# Fitting a nanobody to a bacterial CPCC domain

A binder for this site on a bacterial cysteine-rich CPCC domain-containing protein faced mixed chemistry. Aromatic and aliphatic side chains lay beside a glutamine, a glycine-rich loop and a helix bearing arginine and histidine. Covering nonpolar groups usually favors association, whereas covering polar ones is costly unless their hydrogen bonds to water are replaced.

Target sequence: MSGARCPCCGFRTLGERGAFEICPVCFWQDDGQDESDLESVRGGPNGELSLLQARLNFTAFGACAKRLVPHVRRPLDDER

Starting nanobody: QVQLQESGGGLVQPGSSLRLSCAASGFTFSDTRDHWVRQAPGKGPEWVSSISASGGTTNYATSVKGRFSISRDNPSKTLYLQMNSLRPEDSAVYYCARELFPFIDGLPGPIAYRGQGTQVTVSS

Folding the sequences together gives this model.
């Protein structure tokens, strides 16, 4: 059981926030963005994505970015 | 299996320069974008810089832009970070990282880093 929810998809897939862990459900790499900088583009492991755009992408097609759809998985029961 | 080994850190005074190196071993160095990440004690990791596989495109975090310069030498499988005008807030363990997937412009490139890192300490 992980200790933190992914800020993109909301599932409990991270050990801790802001540790560059990759969420297996949406493939957001958690660089520490949250509600306070939702629209910022940091240019790091998430490329040109903001957290806001990543959330919209997840809602639309199930991953933070289209290229990552083949790599994601459904959340486990204990990640909901 | 690809291994990454960072070196070049040290204890320096503010305003000093250091050049970090990252030696890659394993099969493929030149097909992905590479990154530097740093982590200060008690803080989460912070992305510092990236460089395209060819070396032609570089990007920097706002906090280091103008002071740091990333480069790579593909024949020797080595990534570099030239750090100028060092400040106490640059103190951290620095890691090099590789993208998990081949580069596609504008798309996220999740990164992995597995080295021990190299310590940079900037203090008066």
């Amino acid at each position: 059981m992980s200790g933190a929810r992914c800020p993109c998809c909301g599932f409990r897939t991270l050990g801790e926030r802001g540790a560059f862990e990759i969420c297996p459900v949406c493939f957001w790499q958690d660089d520490g963005q949250d509600e306070s900088d939702l629209e910022s583009v940091r240019g790091g492991p998430n490329g040109e994505l903001s957290l806001l755009q990543a959330r919209l992408n997840f809602t639309a097609f199930g991953a933070c970015a289209k290229r990552l759809v083949p790599h994601v998985r459904r959340p486990l029961d204990d990640e909901r | 299996q690809v291994q990454l080994q960072e070196s070049g850190g040290g204890l320096v005074q503010p305003g000093s320069s250091l050049r970090l190196s990252c030696a890659a071993s394993g099969f493929t160095f030149s097909d992905t974008r590479d990154h530097w990440v740093r982590q200060a004690p008690g803080k989460g990791p912070e992305w510092v810089s990236s460089i395209s596989a060819s070396g032609g495109t570089t990007n920097y975090a706002t906090s280091v832009k103008g002071r740091f310069s990333i480069s790579r030498d593909n024949p020797s499988k080595t990534l570099y970070l030239q750090m100028n005008s060092l400040r106490p807030e640059d103190s951290a363990v620095y890691y090099c990282a590789r993208e998990l997937f081949p580069f596609i412009d504008g798309l996220p490139g999740p990164i992995a880093y597995r080295g021990q890192g190299t310590q940079v300490t900037v203090s008066s």

Structures and effects alike were computed rather than measured, with each effect drawn from a comparison of modelled interfaces. Numbering is sequential along each chain and follows no antibody scheme.

At the start, nanobody framework residues V37, P45 and W47 surrounded target F20, while the CDR3 loop reached from there to the helix carrying target R67. Each candidate was built from and compared with the parent sequence, the best design up to that point.

## CDR3 across the target's strands and loops

The first candidate combined G109M and I111H in CDR3 and was predicted to be strongly deleterious. In the parent sequence, binder G109 shared a backbone hydrogen bond with target P45. Binder I111 lay against target F20 and P45, and its backbone bonded to target Q29. The candidate could not be placed reliably on the target. Crowding by methionine or the polarity of histidine could have been responsible, and neither was kept.

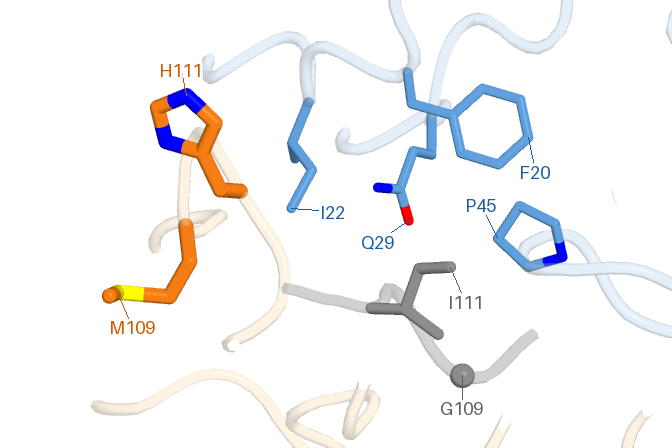
G109M and I111H are laid onto the earlier pose, with old side chains gray, new ones orange and target F20, I22, Q29 and P45 blue. Each close-up shows one of several predicted models, with close polar atoms joined by dashes; a bond that most other predictions lack is treated as absent in the text.

For F101I with I111L, the predicted effect was strongly negative. Binder F101 had rested against target F27, R67, L68 and H71, and the candidate yielded no trustworthy complex. Both new side chains were hydrophobic, which suggested that shape mattered at one or both positions.

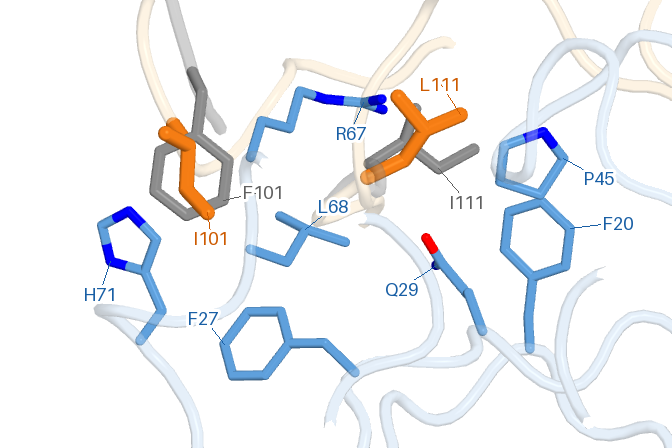
F101I and I111L are shown with target F20, F27, Q29, P45, R67, L68 and H71.

L100Q, alone in CDR3, was predicted to be highly deleterious. The leucine had only grazed target I22, yet glutamine left the binding geometry uncertain. So slight a contact did not explain the result, although leucine may have helped to support the loop.

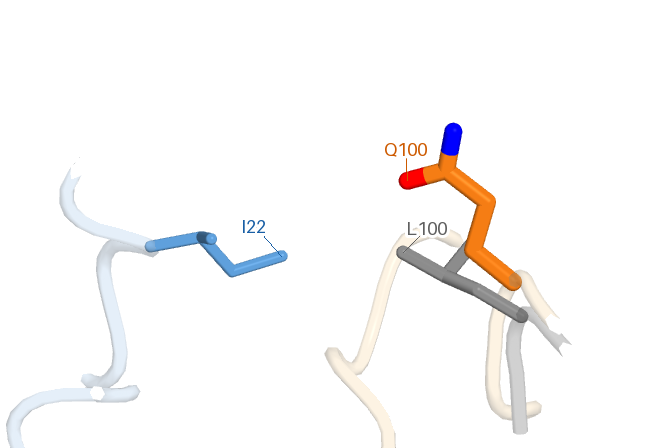
L100Q appears beside target I22.

Pairing P108L with G109D had a large negative predicted effect. Binder P108 had nestled against target N46, L49 and A65, next to the backbone bond made by binder G109. No dependable arrangement emerged for the candidate. Proline restricts the backbone and glycine permits unusual angles, so losing either could have reshaped the turn. The starting design remained the parent sequence.

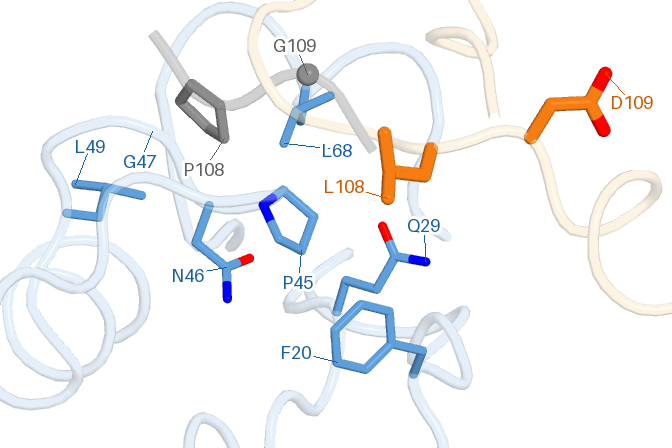
P108L and G109D are laid onto the earlier pose, near target residues including P45, N46, G47 and L49.

## The edge near target R67, and CDR1

L107Y, in CDR3, was predicted to be beneficial. Leucine had leaned on target R67, whereas tyrosine lay against target A65, and binder I104 also lost its contact with target R67. The broader ring may have suited this edge in that loop conformation. The candidate became the parent sequence.

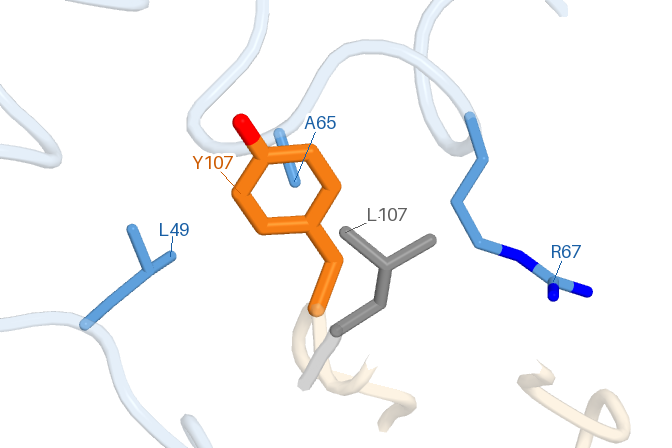
L107Y is shown with target L49, A65 and R67.

Next came T32Y in CDR1 with F103D in CDR3, and the predicted effect was positive. Binder position 32 had no consistent contact with the target before or after. Binder F103 had touched target R67, but the aspartate found no steady partner, so there was no evidence of a salt bridge. Elsewhere, binder L100 gained contact with target F27, while binder P108 left target N46 and L49. These shifts suggested that the loop had resettled, though neither substitution could be credited alone. Both were carried forward.

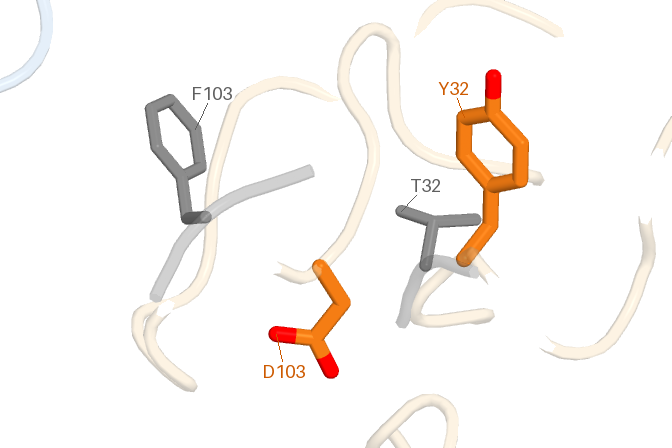
T32Y and F103D are shown with the old binder laid onto the new pose and no target residue near enough to draw.

Y107K together with G109P was predicted to be strongly deleterious. In the updated parent sequence, binder Y107 rested on target R67, and binder G109 only brushed target P45 and R67. The candidate had no reliable placement. Lysine may have been repelled by the arginine, or proline may have forbidden a backbone shape that glycine allowed.

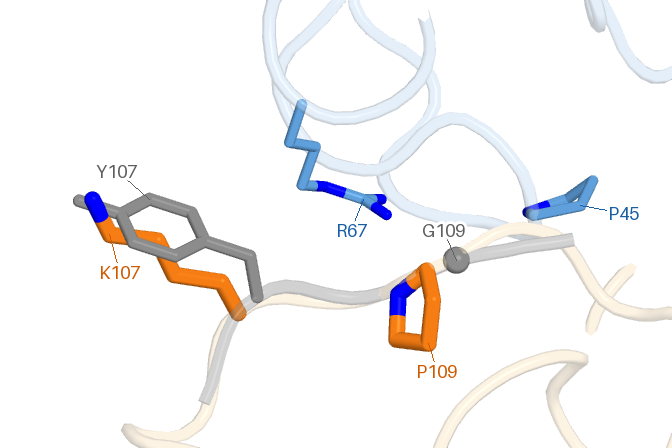
Y107K and G109P appear with target P45 and R67.

## Around target F27 and F20

The single substitution F101H had a strongly negative predicted effect. The phenyl ring had contacted target F27 and H71, and with histidine the complex could not be modelled convincingly. Histidine is also flat and aromatic, but smaller and more polar, so this patch appeared to prefer a full-sized nonpolar ring.

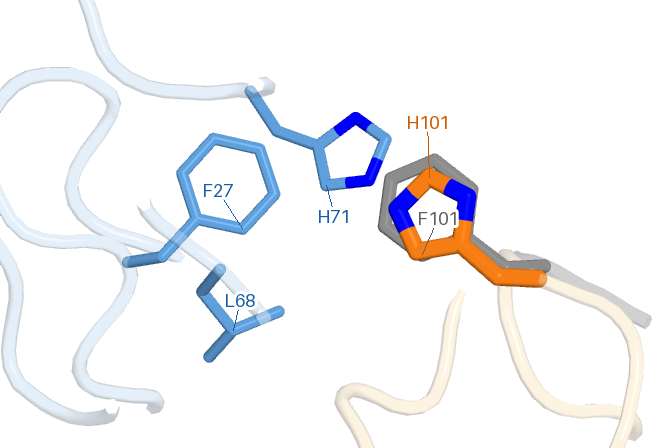
F101H is shown among target F27, L68 and H71.

A candidate carrying P110I and I111E was predicted to be highly deleterious. Binder P110 had sat against target I22 and F27, and binder I111 against target F20 and P45. The new contacts could not be assigned with confidence. Burying a glutamate against nonpolar groups would be costly, and removing proline could also have loosened the loop.

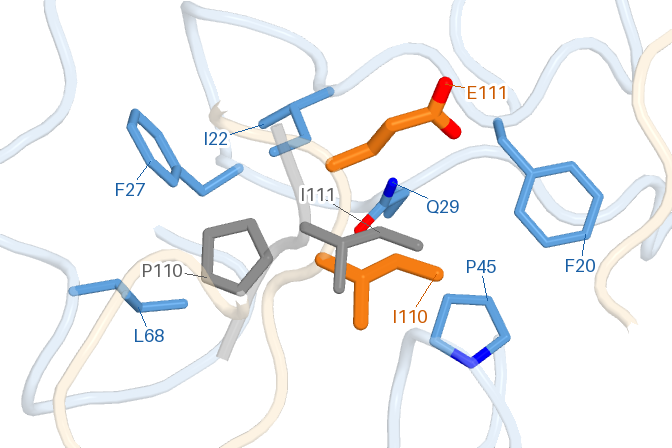
P110I and I111E appear with target F20, I22, F27, Q29, P45 and L68.

With L100T alone, the predicted effect was strongly negative. Leucine had reached target F27, whereas the shorter threonine merely skimmed target I22. Taken with the earlier glutamine result, this suggested that binder position 100 needed nonpolar bulk, whether to meet the target or to brace CDR3.

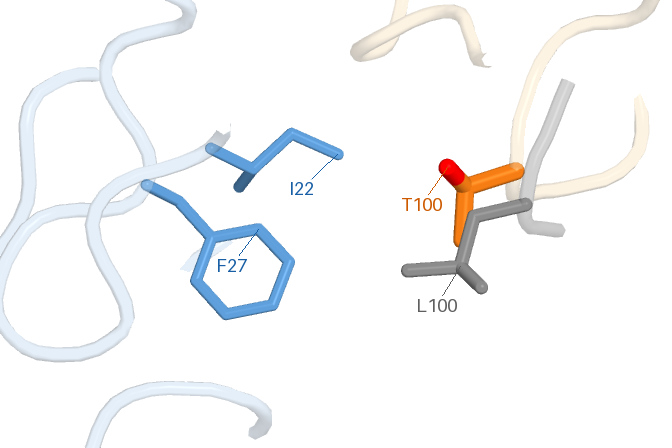
L100T is shown beside target I22 and F27.

Combining L100Q with G109V was predicted to be severely deleterious. In the parent sequence, binder L100 met target F27 and binder G109 lay lightly against target P45 and R67, but the candidate's position on the target was unresolved. Because L100Q had already fared badly alone, this comparison revealed little about valine.

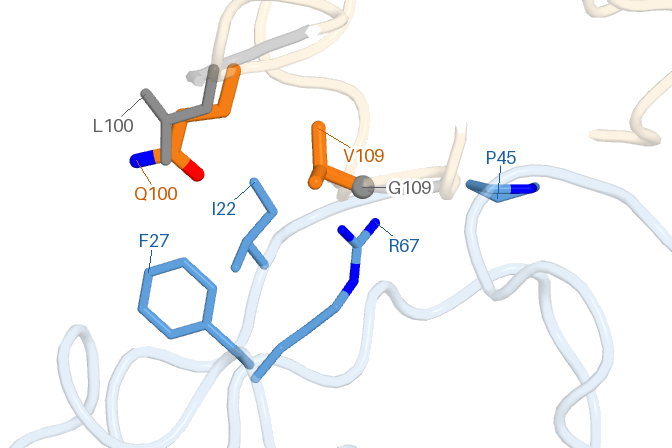
L100Q and G109V appear with target I22, F27, P45 and R67.

P108L and I111Q together gave a large negative predicted effect. Binder P108 had by then come to rest on target G47, with its backbone hydrogen-bonded to target R67, while binder I111 still covered target F20 and P45. No credible complex was obtained. A changed turn or a polar amide on the nonpolar patch could each have accounted for this.

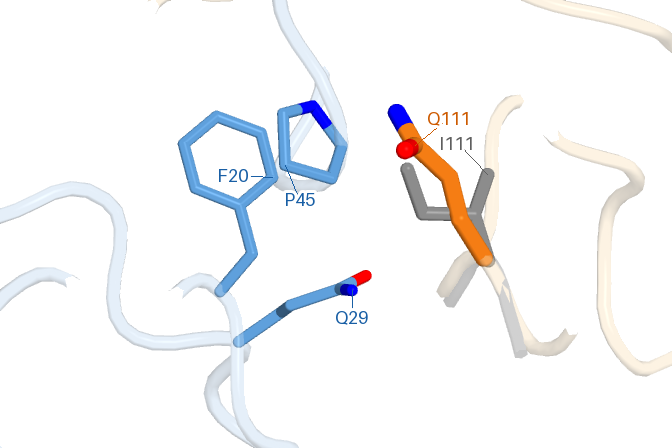
I111Q is shown with target F20, Q29 and P45.

## CDR1 and the later part of CDR3

H35A in CDR1, paired with I111T, was predicted to be strongly deleterious. Binder H35 had lightly touched target G44 and P45, and alanine made no steady contact. Binder T111 kept the backbone bond to target Q29 and added further hydrogen bonding to it, but lost isoleucine's packing against target F20 and P45. The added polar contact apparently did not offset the combined losses, and the parent sequence was unchanged.

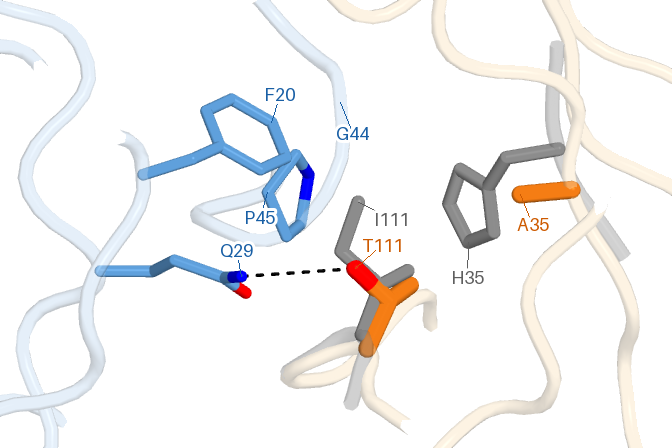
H35A and I111T appear with target F20, Q29, G44 and P45.

For R33L in CDR1 with Y107L, the predicted effect was positive. Neither arginine nor leucine at binder position 33 engaged the target steadily. At binder position 107, the returning leucine only grazed target R67, on which tyrosine had rested. The contacts did not explain the gain, and the two substitutions were not separated. Both entered the parent sequence.

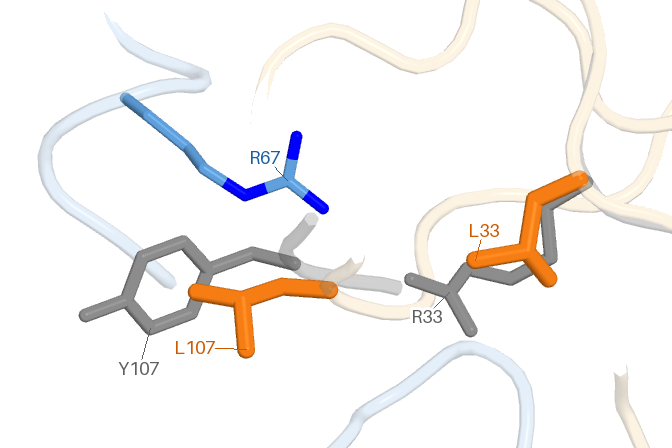
R33L and Y107L are shown with target R67.

L107D with P110M was predicted to be highly deleterious. Binder L107 had been at the fringe of target R67, while binder P110 fitted against target I22, F27 and L68. Aspartate can pair with arginine, but the candidate gave no reliable structure to support such a pairing. Flexible methionine may have been a poor replacement for the compact proline ring, although the aspartate could also have contributed.

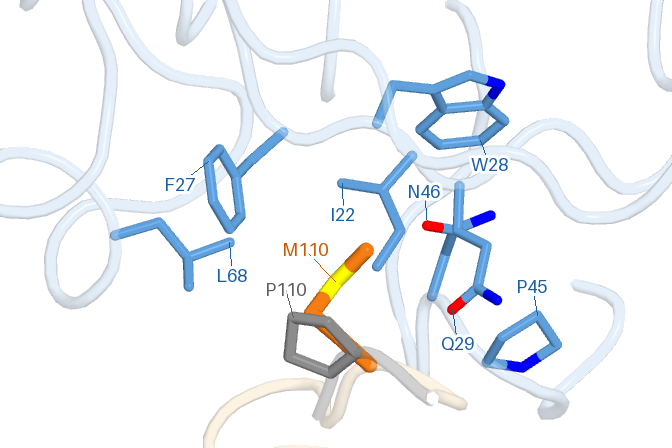
P110M is shown among target residues including I22, F27, W28 and L68.

When G109V was joined with P110I, the predicted effect was strongly negative. The glycine had lain close to target P45 and R67, and the proline against target I22, F27 and L68. The candidate's binding mode was uncertain. Adjacent side chains that branch near the backbone may have crowded or straightened the turn, and neither was retained.

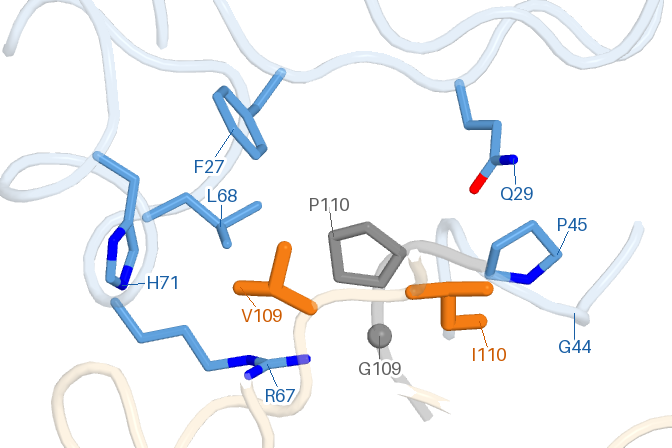
G109V and P110I are laid onto the earlier pose, near target residues including F27, P45, R67 and L68.

## The interface as a whole

The best design differed from the start by T32Y, R33L and F103D, with binder position 107 back at leucine. Its interface was modelled with confidence, and the predicted effect relative to the start was strongly positive.

Final nanobody: QVQLQESGGGLVQPGSSLRLSCAASGFTFSDYLDHWVRQAPGKGPEWVSSISASGGTTNYATSVKGRFSISRDNPSKTLYLQMNSLRPEDSAVYYCARELFPDIDGLPGPIAYRGQGTQVTVSS

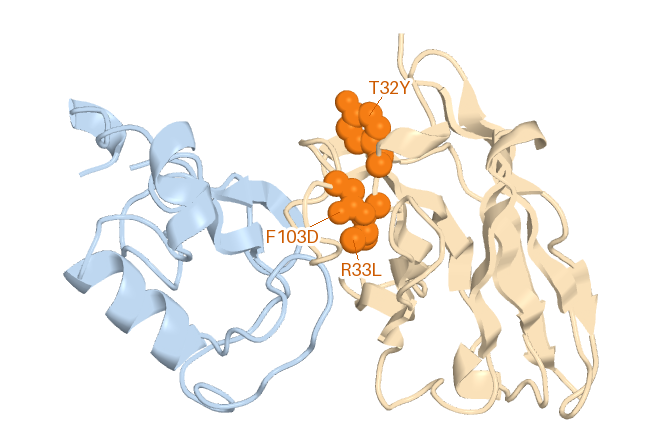
The final complex is shown with the target pale blue, the binder pale orange and the side chains that differ from the start as orange spheres.

The predictions favored a binder that covered target F20 and F27 with closely fitting nonpolar groups. Around target F20, these were binder framework residues V37, P45 and W47, which were never varied, and binder I111, whose backbone also bonded to target Q29. Around target F27, they were a bulky aliphatic side chain at binder position 100, a phenyl ring at 101 and a compact proline at 110. Binder P108, with its backbone bond to target R67, and binder G109 completed a proline-glycine-proline turn that was best left intact.

The changes to avoid were polar replacements at binder positions 100, 101 and 111, and larger side chains in that turn. Even a hydrophobic exchange at 101 and 111 together was disfavored. The evidence was firmest at 100 and 101, where substitutions were tested singly. Predicted gains came from candidates altered at binder positions 32, 33, 103 and 107, at or beyond the edge of the interface, with the nonpolar core preserved.